# A minibinder against an AraC family regulator from Escherichia albertii

The binder covers a mostly helical surface of an AraC family transcriptional regulator from Escherichia albertii. The patch runs from a loop and its adjoining helix along the target's C-terminal helix, which begins with polar and charged side chains and ends with leucines and aromatics.

Target sequence: MRDLRYNLVVIQPFFFIAQDYLERHLSDPDLSIHDCAQKCGISTRYLQKLFQEQGTTVNKWIQNRRMENYKCALTDPLLAEKNITQIAYDCGFSDISNLSRKFKAENMVTPSEYRRTRLARLYLFNTNH

Starting minibinder, 84 residues: SEEELDKETQKKMDLLTKFFKKFIKDAKENGEYESEEELMEAASKLFVPDFKKLMKLARKNPKLKRKIRREMKKLGISSKYFKQ

All structures and binding outcomes here come from computation, not measurement.

Helix 1 of the starting binder spans the patch, from L16 and F19 on target L124 to D26 and N30 on target I84. In the following loop, E32 meets target T110 and S112, while helix 2 lies against target R116 and F125. Each mutant is made from the running best, initially this design, and compared with it.

## F19→V, F23→K and D50→E

With F19→V, F23→K and D50→E, modelled binding drops sharply. In the running best, F19 rests on target Y123 and L124, F23 covers target S112, E113 and R116, and D50 pairs with that arginine. The mutant cannot be placed reliably. Lysine near R116 may be repelled, but the three effects cannot be separated.

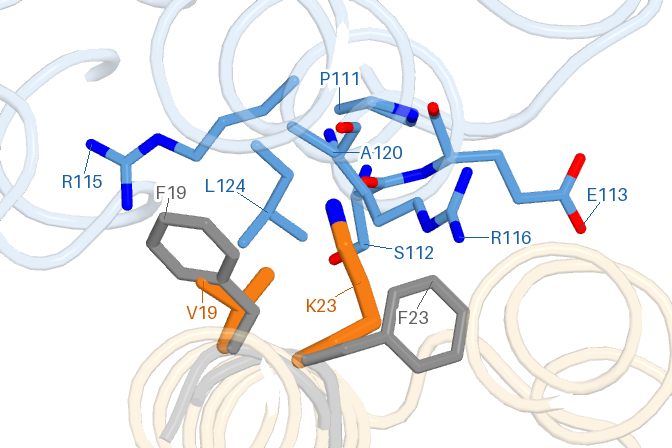
F23→K and F19→V overlaid on the earlier pose near target R116 and L124, with old side chains gray, new ones orange and target residues blue. Only one of the repeated predictions is pictured each time, with dashes for its possible hydrogen bonds; the text follows the consensus of the predictions, so the two can differ.

## D26→M, E32→F and K53→Q

Here is what D26→M, E32→F and K53→Q do to this binder: they greatly lower predicted affinity. The original side chains supply, respectively, a salt bridge to target R115, hydrogen bonds to target T110 and S112, and packing against target F125. No dependable pose emerges, plausibly because methionine and phenylalanine cannot replace the carboxylates' polar bonds.

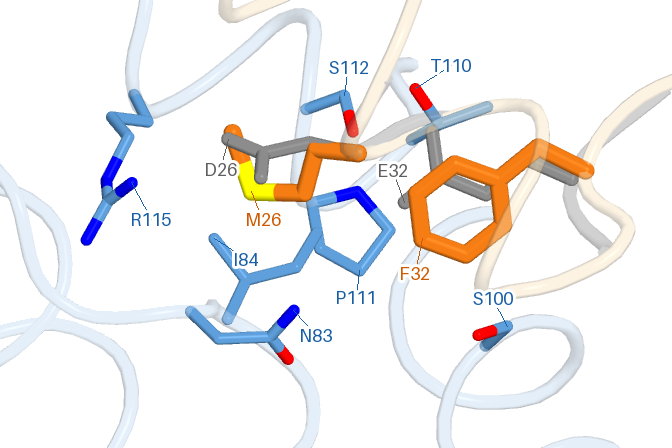
E32→F and D26→M overlaid on the earlier pose near target T110, S112 and R115.

## K22→L, D26→E and E32→L

When introduced together, K22→L, D26→E and E32→L severely impair predicted binding and leave the pose uncertain. Replacing K22 removes a positive charge near target R115, but also a hydrogen bond to the backbone of target E81. Position 26 stays acidic but lengthens, and leucine at 32 has no hydrogen-bonding side chain. Any of these could contribute.

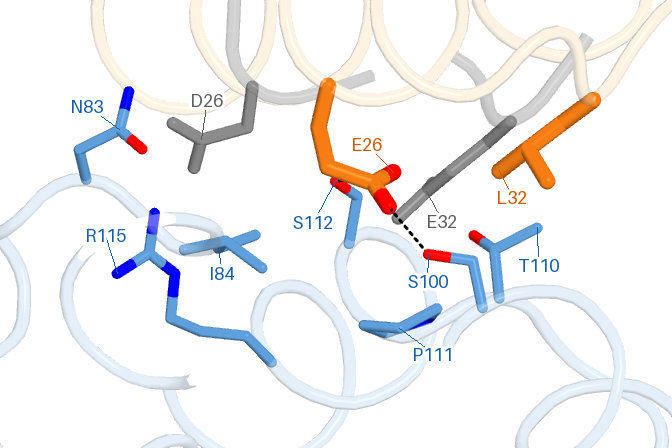
E32→L and D26→E beside target I84, T110, S112 and R115.

## Y33→F, L46→V and K53→E

Y33→F, L46→V and K53→E are predicted to make the design bind far worse. They remove the hydroxyl from a residue that hydrogen-bonds to target E113, shorten a side chain lying on target E113 and R116, and reverse a charge beside target F125. Without a trustworthy pose, the costliest change is unknown.

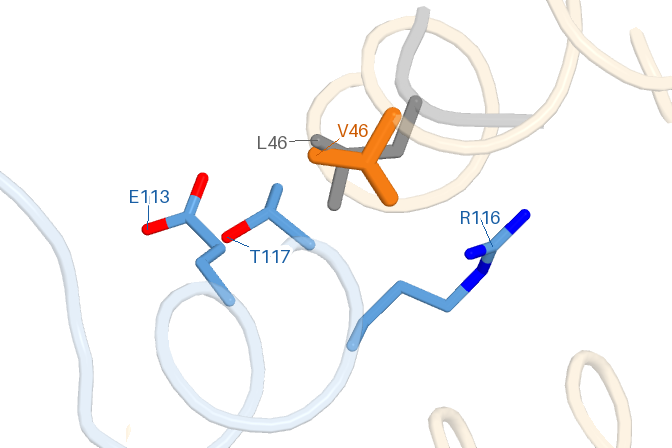
L46→V beside target E113, R116 and T117.

## E32→N

E32→N alone seems to diminish computed affinity greatly. Binder E32 hydrogen-bonds to target T110 and S112, including the S112 backbone at the start of a helix, where free amide groups suit a negative charge. The mutant's placement is unresolved, but asparagine, shorter and neutral, probably cannot cap the helix in this way.

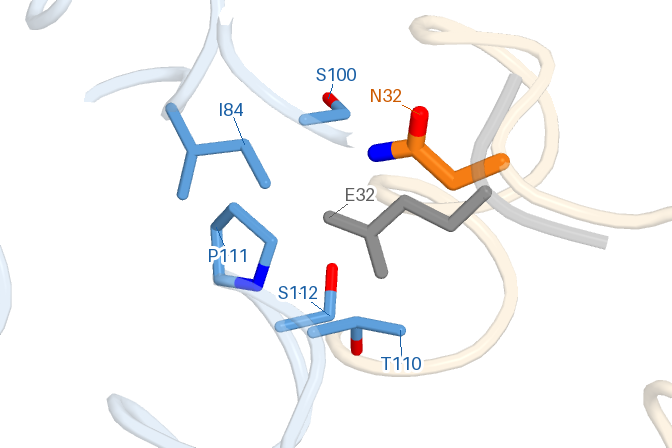
E32→N overlaid on the earlier pose near target T110, P111 and S112.

## A27→K

Predicted affinity with A27→K is badly compromised. Binder A27 only grazes target S112, yet the lysine mutant has no convincing bound position. A light contact need not mean spare room, and a long, charged side chain may simply not fit here.

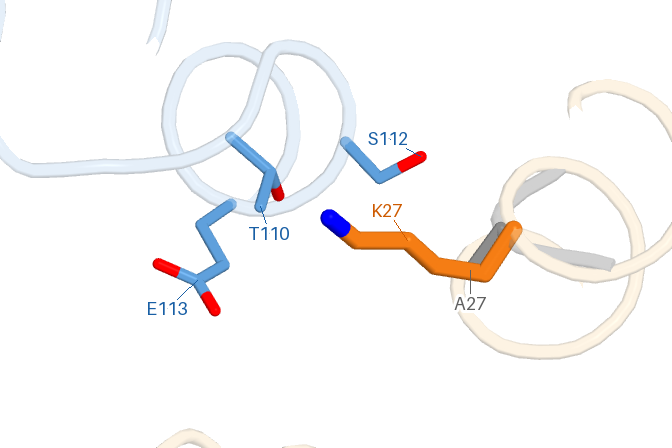
A27→K overlaid on the earlier pose near target T110, S112 and E113.

## F19→L, D26→L and L46→Y

With F19→L, D26→L and L46→Y, binding falls steeply in the model, and no clear pose remains. The ring against target Y123 and L124 is gone, as is the charge paired with target R115, while tyrosine adds bulk where L46 meets target E113 and R116. Lost charge pairing and crowding are both plausible causes.

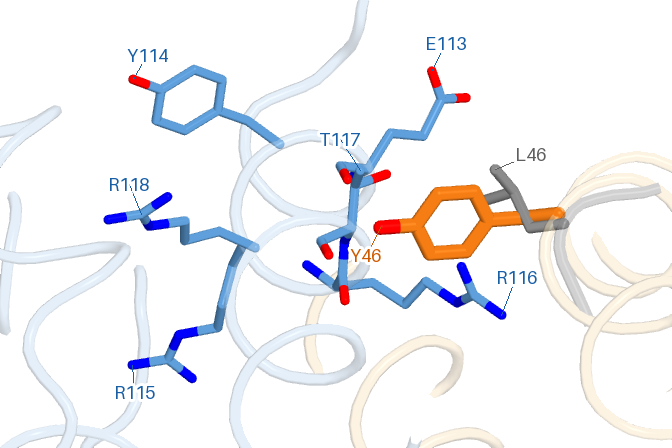
L46→Y overlaid on the earlier pose near target E113, R116 and T117.

## L16→V

L16→V keeps predicted affinity about unchanged. Valine sits against target L124 as leucine does, suggesting that a smaller hydrophobic side chain suffices for this contact. The substitution is not carried forward.

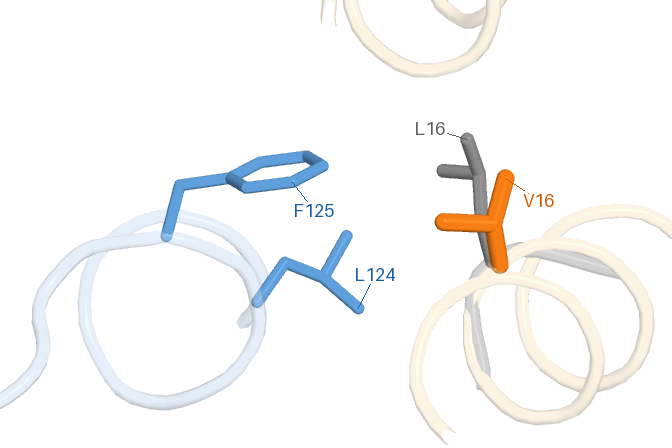
L16→V beside target L124 and F125.

## F23→H, E32→Y and D50→Y

Introduced into this binder, F23→H, E32→Y and D50→Y strongly impair modelled binding. Histidine makes the ring over target S112, E113 and R116 more polar, and the tyrosines replace the acids that bond to target T110, S112 and R116. The new contacts are uncertain, though the result fits the sensitivity seen with E32→N.

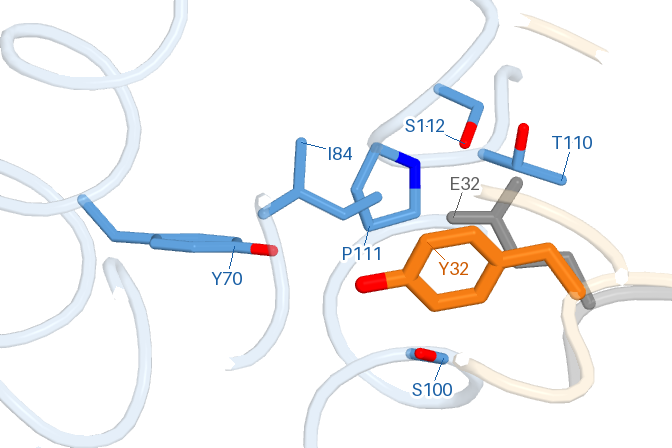
E32→Y overlaid on the earlier pose near target T110, P111 and S112.

## A27→N

A27→N is expected to make the design bind far worse, with no reliable docking geometry. Asparagine is neutral, so charge alone cannot explain both results at this position. Like lysine, it is larger and more polar than alanine, which suggests a tight space beside target S112.

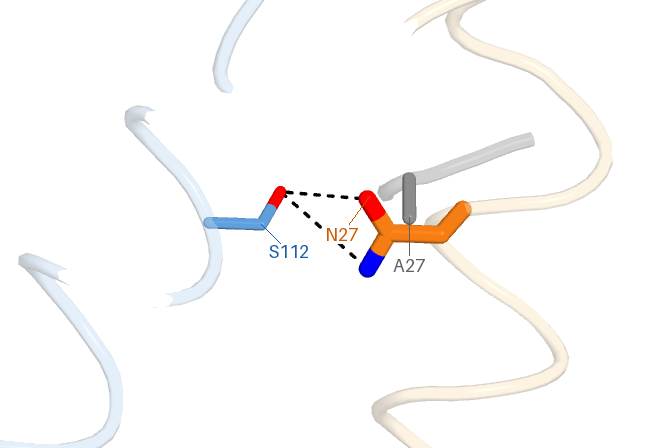
A27→N beside target S112.

## F23→Y

F23→Y seems to diminish predicted affinity, plainly though not drastically. It adds only a hydroxyl to the ring lying across target S112, E113 and R116. The resulting pose is doubtful, but that group may crowd the site or become buried without a hydrogen-bond partner.

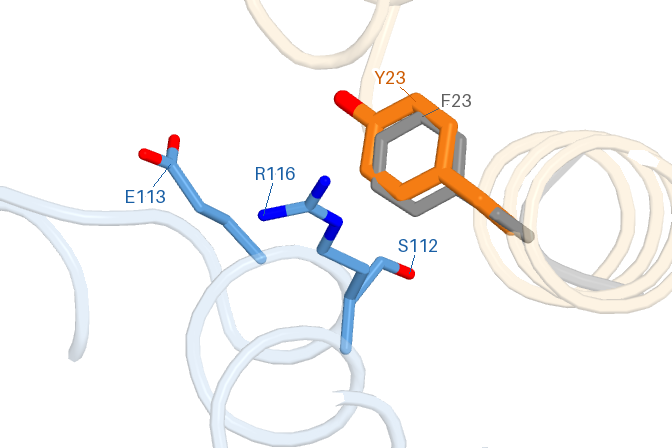
F23→Y beside target S112, E113 and R116.

## F47→E

Computed affinity with F47→E is severely compromised. Binder F47 lies against target R116, and although glutamate could in principle pair with arginine, the mutant finds no settled pose. The ring may be needed as a flat surface for the arginine, or to brace the binder's own helices.

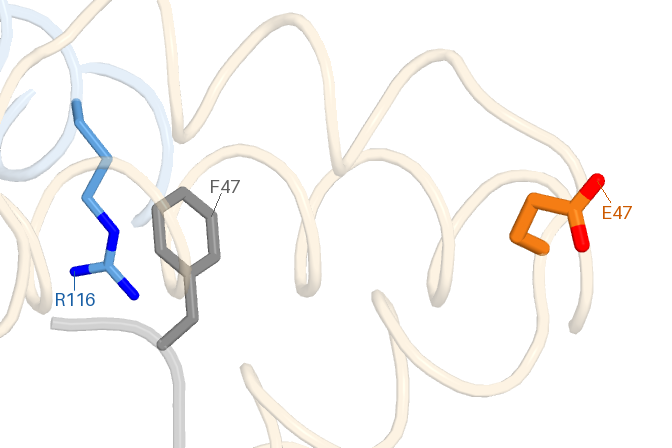
F47→E overlaid on the earlier pose near target R116.

## L15→F, L46→I and L54→V

With L15→F, L46→I and L54→V, modelled binding drops. Beforehand, L15 brushes target Y123, L46 contacts target E113 and R116, and L54 meets target F125; afterward the placement is unreliable. All three stay hydrophobic, so shape may matter, as may the weaker helix preference of β-branched isoleucine and valine. The starting design remains the running best.

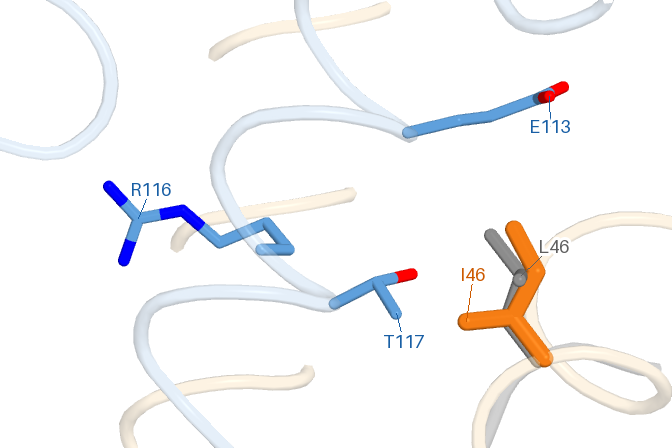
L46→I beside target E113, R116 and T117.

## F19→M

Here is what F19→M does: it raises predicted affinity. Phenylalanine presses on target Y123 and L124, whereas methionine only skims target R116, A120 and L124, and binder L15 now settles against Y123. The flexible side chain may let helix 1 seat better. This mutant becomes the running best.

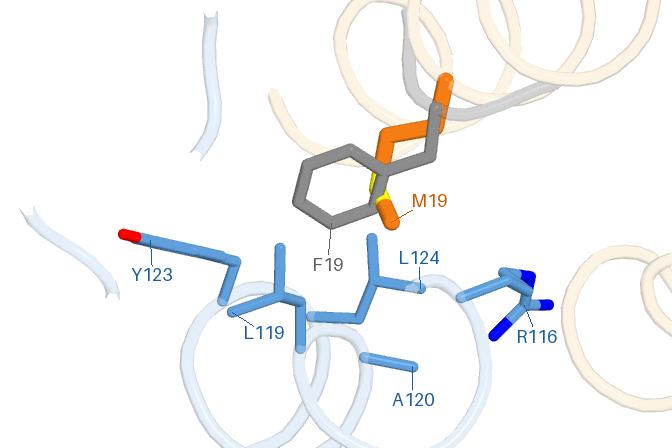
F19→M beside target R116, A120, Y123 and L124.

## K12→Y

When introduced into the running best, K12→Y impairs predicted binding. Lysine lies against target F125, but tyrosine contacts target L124 instead, and binder D50 and K53 also lose touch with F125. The ring may disturb how the end of the target helix meets both binder helices. K12 is retained.

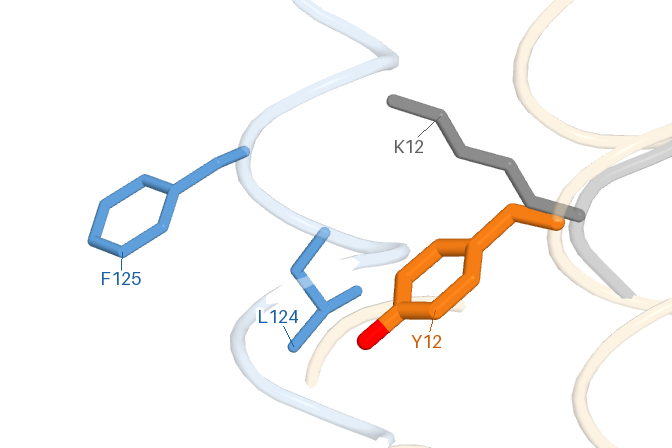
K12→Y beside target L124 and F125.

## N30→A

N30→A is predicted to make the design bind better. Alanine keeps the packing against target I84 but gives up hydrogen bonds to target T85 and S100, and binder E29 loses its bond to target N83. These losses do not explain the gain. Alanine's helix preference, or the lower cost of burying a nonpolar group, may outweigh them. A30 joins M19 in the running best.

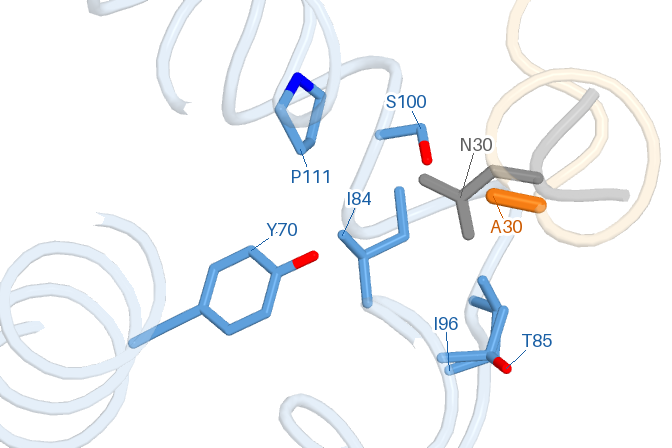
N30→A beside target I84, T85 and S100.

## L15→F, K22→F and A30→L

L15→F, K22→F and A30→L together seem to enhance computed affinity, and all are carried forward. Where L15 meets target Y123 and L124, F15 covers target L119, A120 and Y123. F22 gives up lysine's hydrogen bond to target E81 but still lies against it, reaches target R116 and removes the like charge near target R115. L30 keeps the contact with target I84 and adds target P111.

Elsewhere, binder K12 gains contact with target L124, and binder D26 gains packing and a backbone hydrogen bond with target S112. Binder E32 leaves target P111, and binder Y33 loses its contacts with target T110 and E113. Broader nonpolar coverage may explain the gain, but no single substitution can be credited. L15→F also appears in the unfavorable combination with L46→I and L54→V.

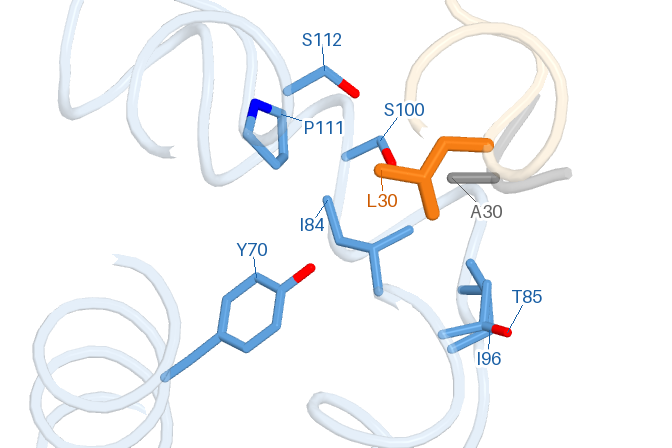
A30→L beside target I84, S100 and P111.

## The resulting design

The overall best carries L15→F, F19→M, K22→F and N30→L, the last by way of alanine. It is predicted to bind far better than the starting design, and its interface is modelled with confidence.

Final sequence: SEEELDKETQKKMDFLTKMFKFFIKDAKELGEYESEEELMEAASKLFVPDFKKLMKLARKNPKLKRKIRREMKKLGISSKYFKQ

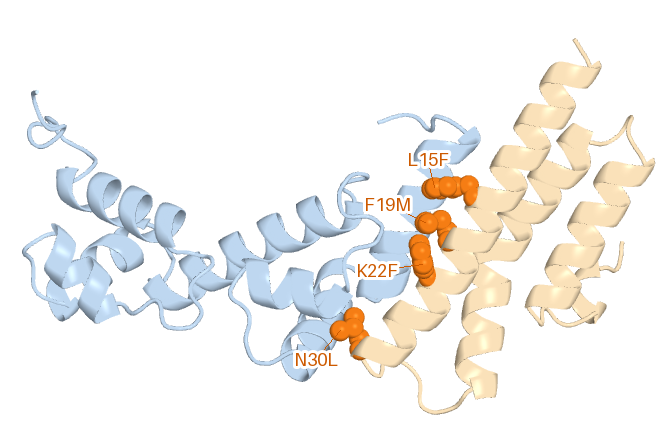
The whole final complex, with the target pale blue, the binder pale orange and side chains that differ from the start as orange spheres.

## What this target wants from a binder

The predictions favor nonpolar side chains along binder helix 1: F15 and flexible M19 over target L119 and A120, F22 and F23 against target R116, and alanine or leucine at 30 against target I84. Binder position 16 takes leucine or valine about equally.

They also favor keeping well-placed acids. Binder E32 bonds to target T110 and S112, and a single substitution supports its importance. In the final model, binder D26 pairs with target R115 and R116, and binder D50 with target R121, though both were varied only alongside other positions. On helix 2, F47 offers an aromatic face to target R116, and L46 covers target E113 and T117.

The predictions argue against replacing binder E32, putting larger polar residues at 27, placing tyrosine at 12 or 23, or exchanging F47 for an acid. Modelled hydrogen bonds appear to differ in value: those of binder N30 can be given up with a predicted gain, while those of E32 look worth preserving.